Student: What is the target, and where does the binder sit?

Tutor: It is a Sphingomonas protein of the NAD-dependent epimerase/dehydratase family. A 77-residue minibinder is modelled against a mostly helical patch of its surface. All structures and binding effects here are computed and would need confirming by experiment.

Student: The target sequence is MNEAVTTGPGHAIVLGAEGRVGGAFARRLALHGYRVSRDPRRPEALARAMPGTLLLDCAYRDGEAEEHVWRVEAHLASWRDYAGIFVPSSYWIEGDGGYARAKRRVEQLAASYRALGANVVTDRIGYFPGDGVEPDANEPMIAHLVDGDTLYARVMAQLTCGLRRDAAETVAVG

The starting binder is DEAEEEYEEFRRRAEEAEEEEGDSAEAIRRVFREIVGADPSRARDVPATFPRLIHDFGIPWEERHEISDEILAAAAR

Binder Ser68 hydrogen-bonds to target Glu73. How would Ser68→Trp fare?

Tutor: Likely far worse than the start, with no reliable placement on the target. Tryptophan is probably too bulky for this spot.

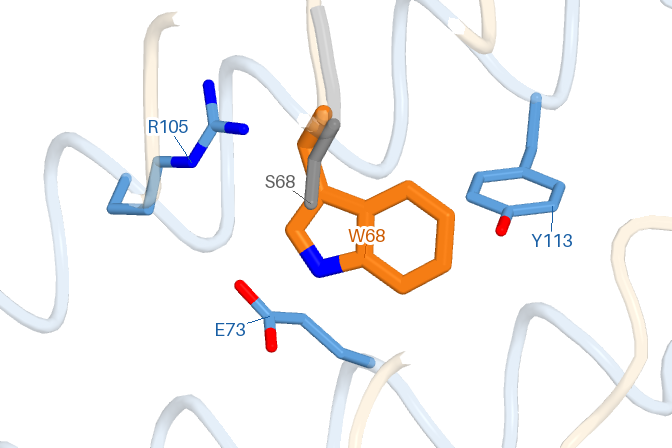
Ser68→Trp, old side chain gray and new orange, with target Glu73, Arg105 and Tyr113 in blue. The close-ups each come from a single predicted structure, whose polar contacts are dashed; the discussion ignores those that don't recur across predictions.

Student: Binder Glu8, in helix 1, has no steady target contact. Would Glu8→Gln leave binding unaffected?

Tutor: Essentially, the predictions say. Gln8 also stays clear of the target, and the start remains the current lead.

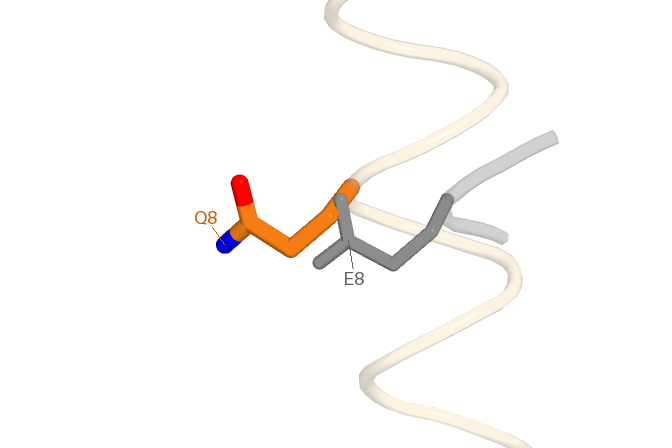
Glu8→Gln, with no target residue close enough to show.

Student: Binder Pro51, in helix 3, rests against target Glu73, Ala74 and Ala77. In helix 4, Arg64 grazes target Trp70, and Leu72 meets target Ser112 and Tyr113. Verdict on Pro51→Met/Arg64→Gln/Leu72→His?

Tutor: Predicted to be detrimental. The binding arrangement becomes uncertain, so contacts cannot identify a culprit.

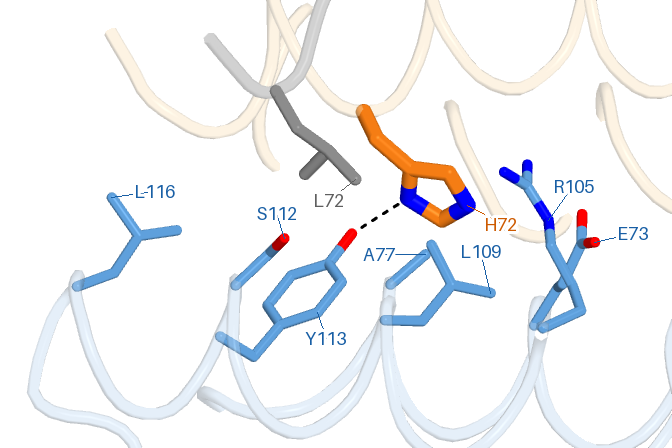
Leu72→His near target Ser112, Tyr113 and Leu116.

Student: Binder Arg44 touches target Leu116 and hydrogen-bonds to its backbone, close to the like-charged target Arg80. Better or worse after Arg44→Tyr?

Tutor: Worse, as modelled, with no dependable pose. An aromatic ring may fit too poorly for the relief of charge repulsion to pay.

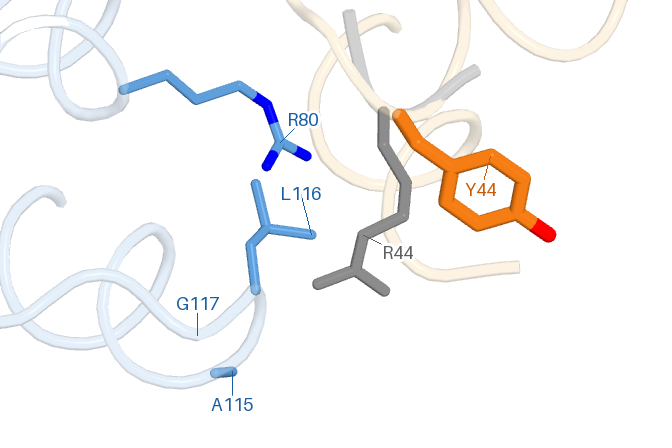
Arg44→Tyr beside target Arg80 and Leu116.

Student: Binder Asp45 and Asp69 form salt bridges with target Arg80 and Arg105 respectively, while binder Ala76 brushes target Leu116. Does Asp45→Pro/Asp69→Gly/Ala76→Arg beat the current lead?

Tutor: No, it is predicted to be far poorer, with no settled placement. Both acidic partners disappear, and proline and glycine may also unsettle the helices.

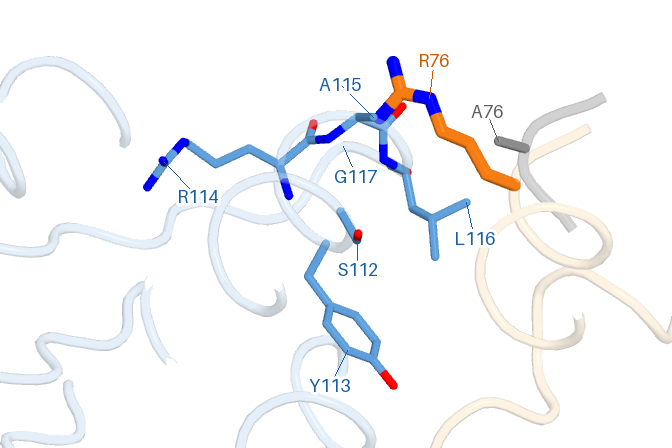
Ala76→Arg, overlaid on the earlier pose, near target Leu116.

Student: Binder His55 leans on target Trp70. True or false: Asp45→Asn/Pro51→Lys/His55→Val, which also replaces that bridging aspartate and packed proline, weakens binding.

Tutor: True, the expected loss is large, and no clear pose emerges. Lost charge pairing or disrupted packing could be responsible.

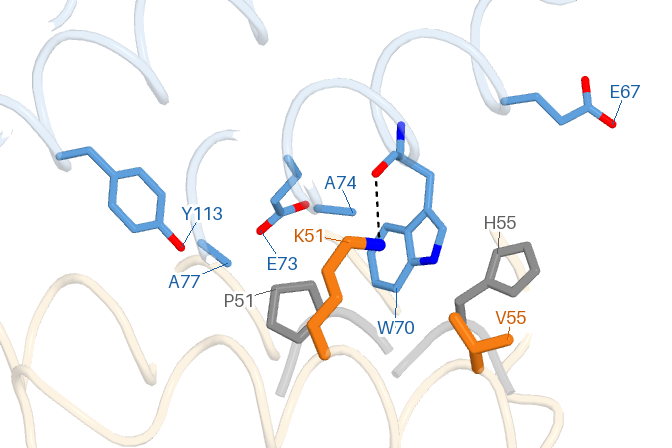
Pro51→Lys/His55→Val facing target Trp70, Glu73 and Ala74.

Student: How would Ser68→Lys fare, replacing the serine bonded to target Glu73?

Tutor: Likely far worse, without a trustworthy pose. Even a complementary charge fails, so both replacements suggest limited room.

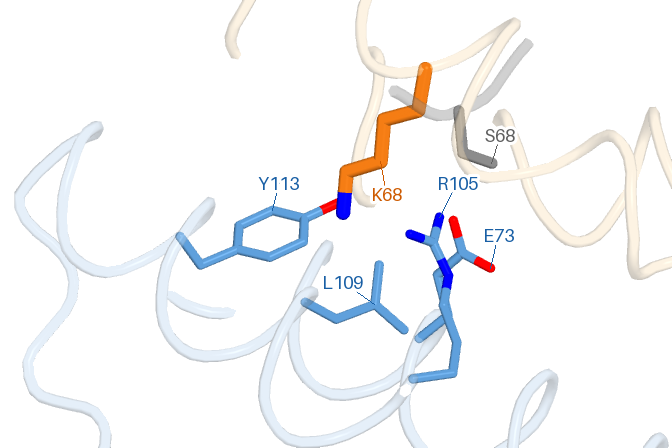
Ser68→Lys, overlaid on the earlier pose, near target Glu73 and Arg105.

Student: Arg44→Asp/Ser68→Lys/Leu72→Ala replaces residues touching target Leu116, Glu73 and Tyr113. Is binding unaffected?

Tutor: No, predicted binding drops sharply and the placement is unresolved. Lysine at binder position 68 could explain that alone.

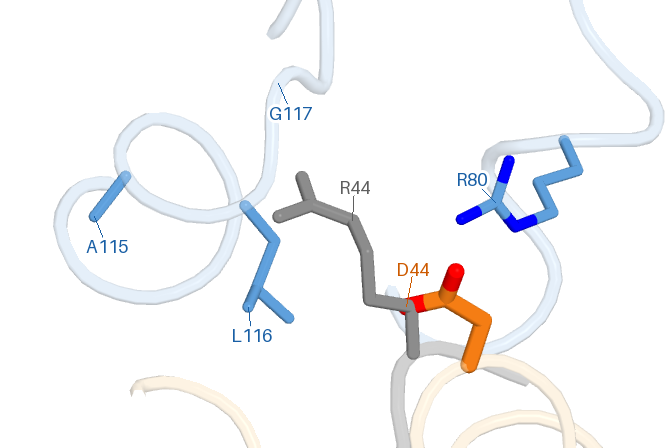
Arg44→Asp, overlaid on the earlier pose, near target Arg80 and Leu116.

Student: Binder Arg52 only skims target Trp70, while binder Arg44 and Leu72 touch target Leu116 and Tyr113. Verdict on Arg44→Lys/Arg52→Phe/Leu72→Phe?

Tutor: Strongly beneficial in the predictions, making it the current lead. Phe52 covers target Trp70, Ala74 and Ala77, Phe72 additionally reaches target Leu116, and Lys44 makes a backbone hydrogen bond with target Arg80. Binder Pro47 gains contact with target Tyr113 and Leu116, though binder Ser68 loses its hydrogen bond. Broader hydrophobic packing plausibly helps, but no single change can take the credit.

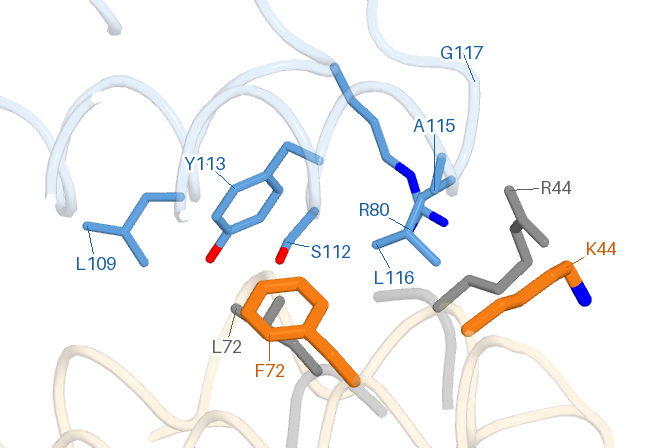
Leu72→Phe/Arg44→Lys with target Arg80, Tyr113 and Leu116.

Student: Binder Asp1 grazes target Arg48, binder Ala48 meets target Trp79, and binder Pro51 meets target Glu73 and Ala77. Better or worse after Asp1→Thr/Ala48→Leu/Pro51→Ala?

Tutor: Far worse, as computed, with no convincing pose. Leucine may crowd the interface while alanine underfills it.

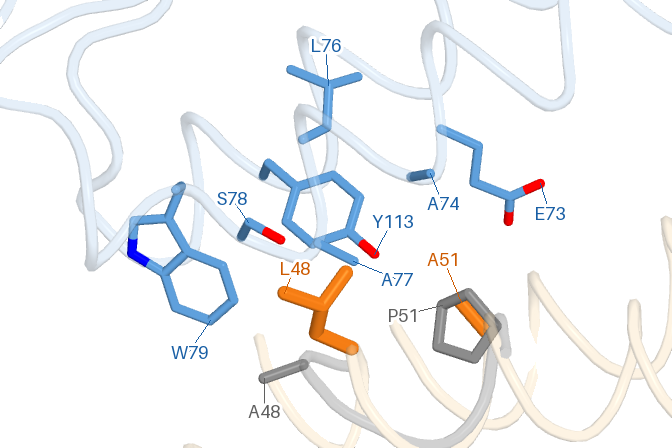
Ala48→Leu/Pro51→Ala, overlaid on the earlier pose, near target Ala77 and Trp79.

Student: Binder Phe52 and His55 share target Trp70, and binder Phe72 covers target Ser112, Tyr113 and Leu116. Is Phe52→Met/His55→Tyr/Phe72→His a better binder?

Tutor: No, it is expected to be much poorer, and its placement is uncertain. Losing both phenylalanines may cost hydrophobic packing.

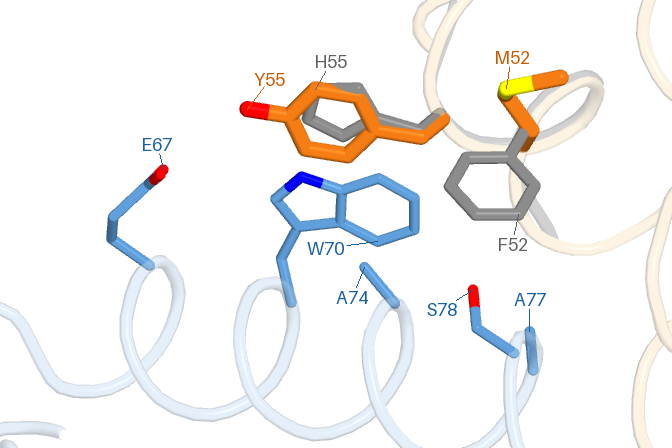
Phe52→Met/His55→Tyr, overlaid on the earlier pose, near target Glu67 and Trp70.

Student: True or false: Ala48→Ser/His55→Phe/Phe72→His, at the contacts with target Trp79, Trp70 and Tyr113, weakens binding.

Tutor: True, by a wide predicted margin, with no reliable pose. Every variant with His72 loses, hinting that polarity is unwelcome there, though that change never appears alone.

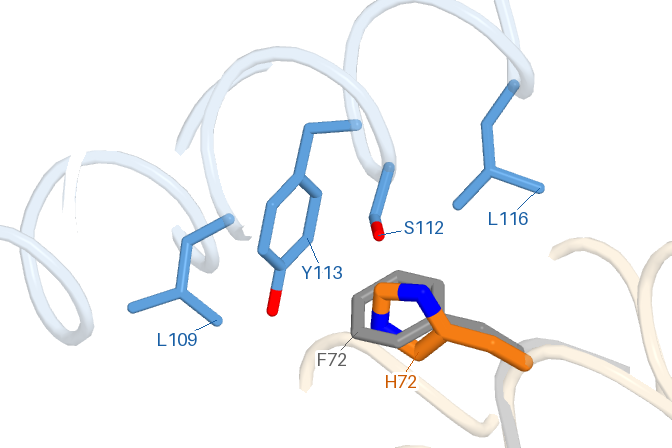
Phe72→His, overlaid on the earlier pose, near target Tyr113 and Leu116.

Student: Binder His65 touches and hydrogen-bonds to target Arg105, binder Phe72 reaches target Leu116, and binder Ala74 has no steady contact. How would His65→Asp/Phe72→Leu/Ala74→Ser fare?

Tutor: Likely far worse than the current lead. Asp65 gains a salt bridge to target Arg105, while Leu72 misses target Leu116 and binder Ala48 leaves target Trp79. These contacts do not readily explain so large a drop.

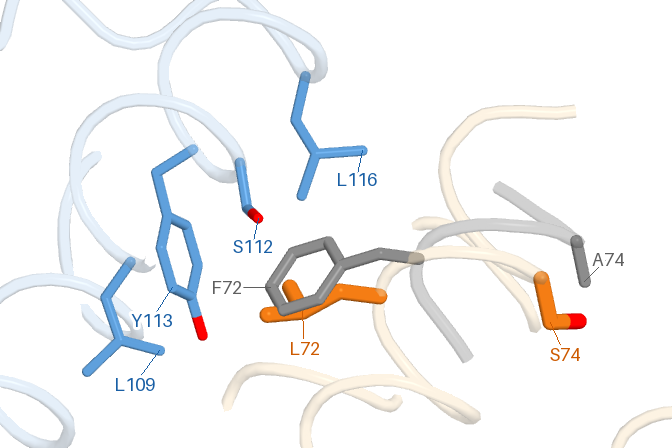
Phe72→Leu/Ala74→Ser with target Ser112, Tyr113 and Leu116.

Student: Binder Pro47 has a backbone hydrogen bond with target Tyr113, while binder Ala48 and His65 meet target Trp79 and Arg105. Would Pro47→Met/Ala48→Pro/His65→Asn leave binding unaffected?

Tutor: No, computed binding falls steeply. Met47 loses that bond, Pro48 shifts to target Ala77, and binder Lys44 and Asp45 lose their links to target Arg80. The new proline may distort helix 3.

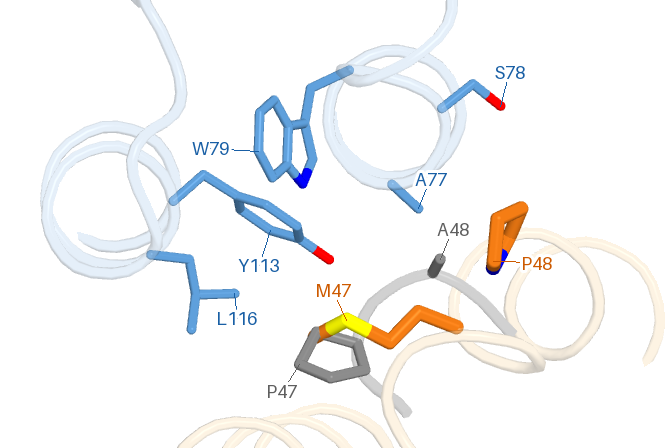
Pro47→Met/Ala48→Pro near target Ala77, Trp79 and Tyr113.

Student: Verdict on His65→Asn alone, at the contact with target Arg105?

Tutor: Predicted to be beneficial, and it becomes the current lead. Asn65 keeps the same hydrogen bonding and packing, so contacts leave the gain unexplained. The previous round's loss probably involved its other changes.

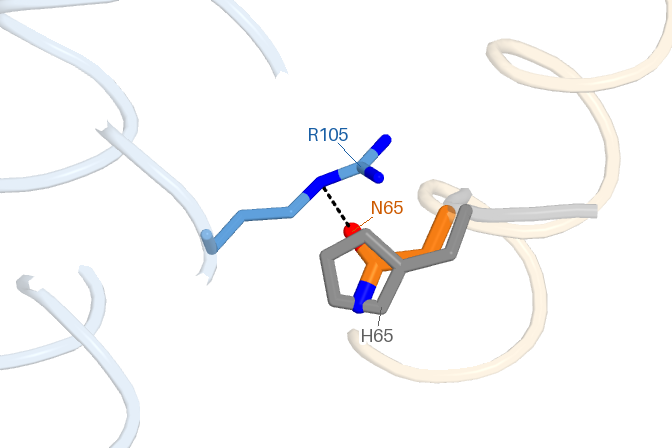
His65→Asn beside target Arg105.

Student: Binder Pro47 and Phe72 both touch target Tyr113 and Leu116, and binder Pro51 touches target Glu73 and Ala77. Better or worse after Pro47→Leu/Pro51→Val/Phe72→Leu?

Tutor: Better, as modelled, so all three carry forward. Both leucines rest on target Tyr113, Val51 meets target Glu73 and Ala74, and binder His55 gains a hydrogen bond to target Glu67. Replacing the prolines may let helix 3 settle more favorably.

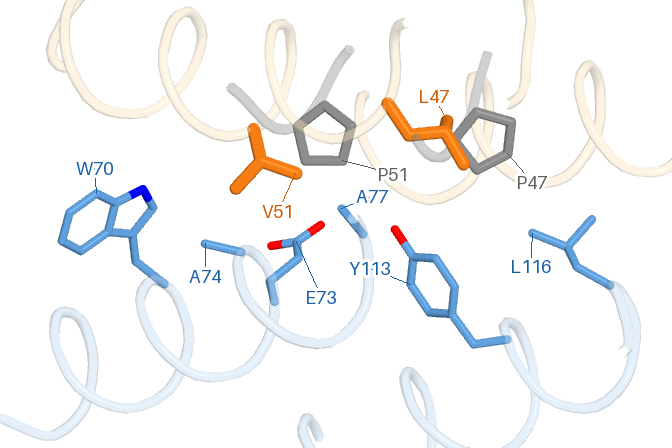
Pro51→Val/Pro47→Leu against target Glu73, Ala74 and Tyr113.

Student: With binder Leu47 lying against target Tyr113, does Leu47→Glu improve on the current lead?

Tutor: No, predicted binding is far poorer. Glu47 adds a hydrogen bond to that tyrosine, but binder Asp45 loses its salt bridge and binder His55 switches its hydrogen bond to target Trp70. Partly burying a charge probably costs more than the new bond returns.

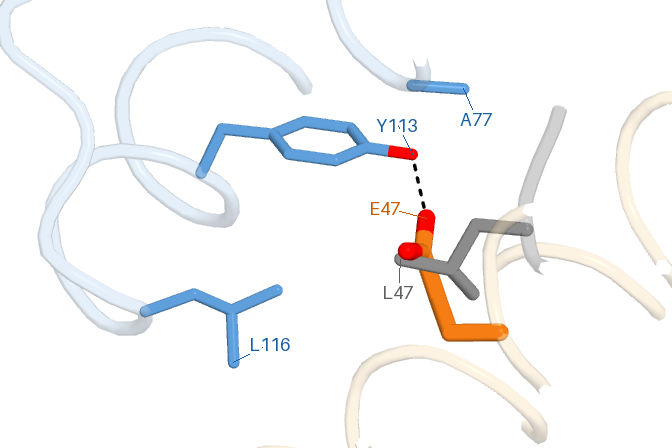
Leu47→Glu near target Ala77, Tyr113 and Leu116.

Student: Which design comes out best overall?

Tutor: The one carrying Arg44→Lys/Pro47→Leu/Pro51→Val/Arg52→Phe/His65→Asn, predicted to bind far better than the start, with a confidently modelled interface. Its sequence is DEAEEEYEEFRRRAEEAEEEEGDSAEAIRRVFREIVGADPSRAKDVLATFVFLIHDFGIPWEERNEISDEILAAAAR

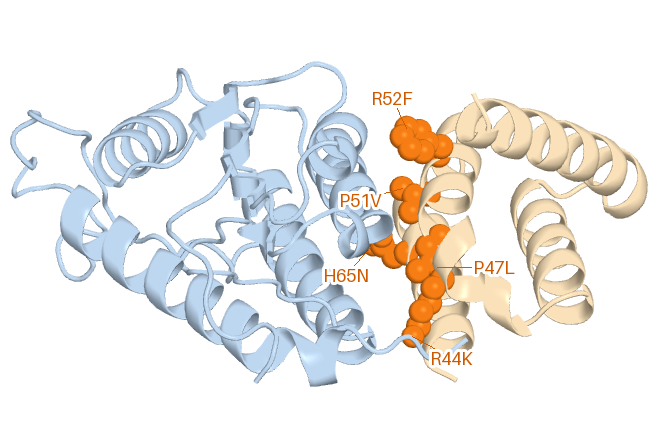
The final complex, target pale blue and binder pale orange, with side chains that differ from the start as orange spheres.

Student: What does this target want from a binder?

Tutor: The predictions favor hydrophobic packing from binder helices 3 and 4: Leu47 and Leu72 on target Tyr113, Val51 on target Glu73 and Ala74, and Phe52 on target Trp70. Most of these arrived in groups, so their individual shares are uncertain.

Polar partners surround them. Binder Asp45, Glu62 and Asp69 pair with target Arg80, Arg101 and Arg105 respectively, binder His55 bonds to target Glu67, and neutral Asn65 suits target Arg105.

The predictions also favor keeping binder position 68 small, and avoiding tyrosine at 44 and glutamate at 47. More tentatively, they discourage histidine at 72 and replacing Ala48, His55 or the bridging aspartates. An added hydrogen bond or salt bridge does not guarantee better predicted binding.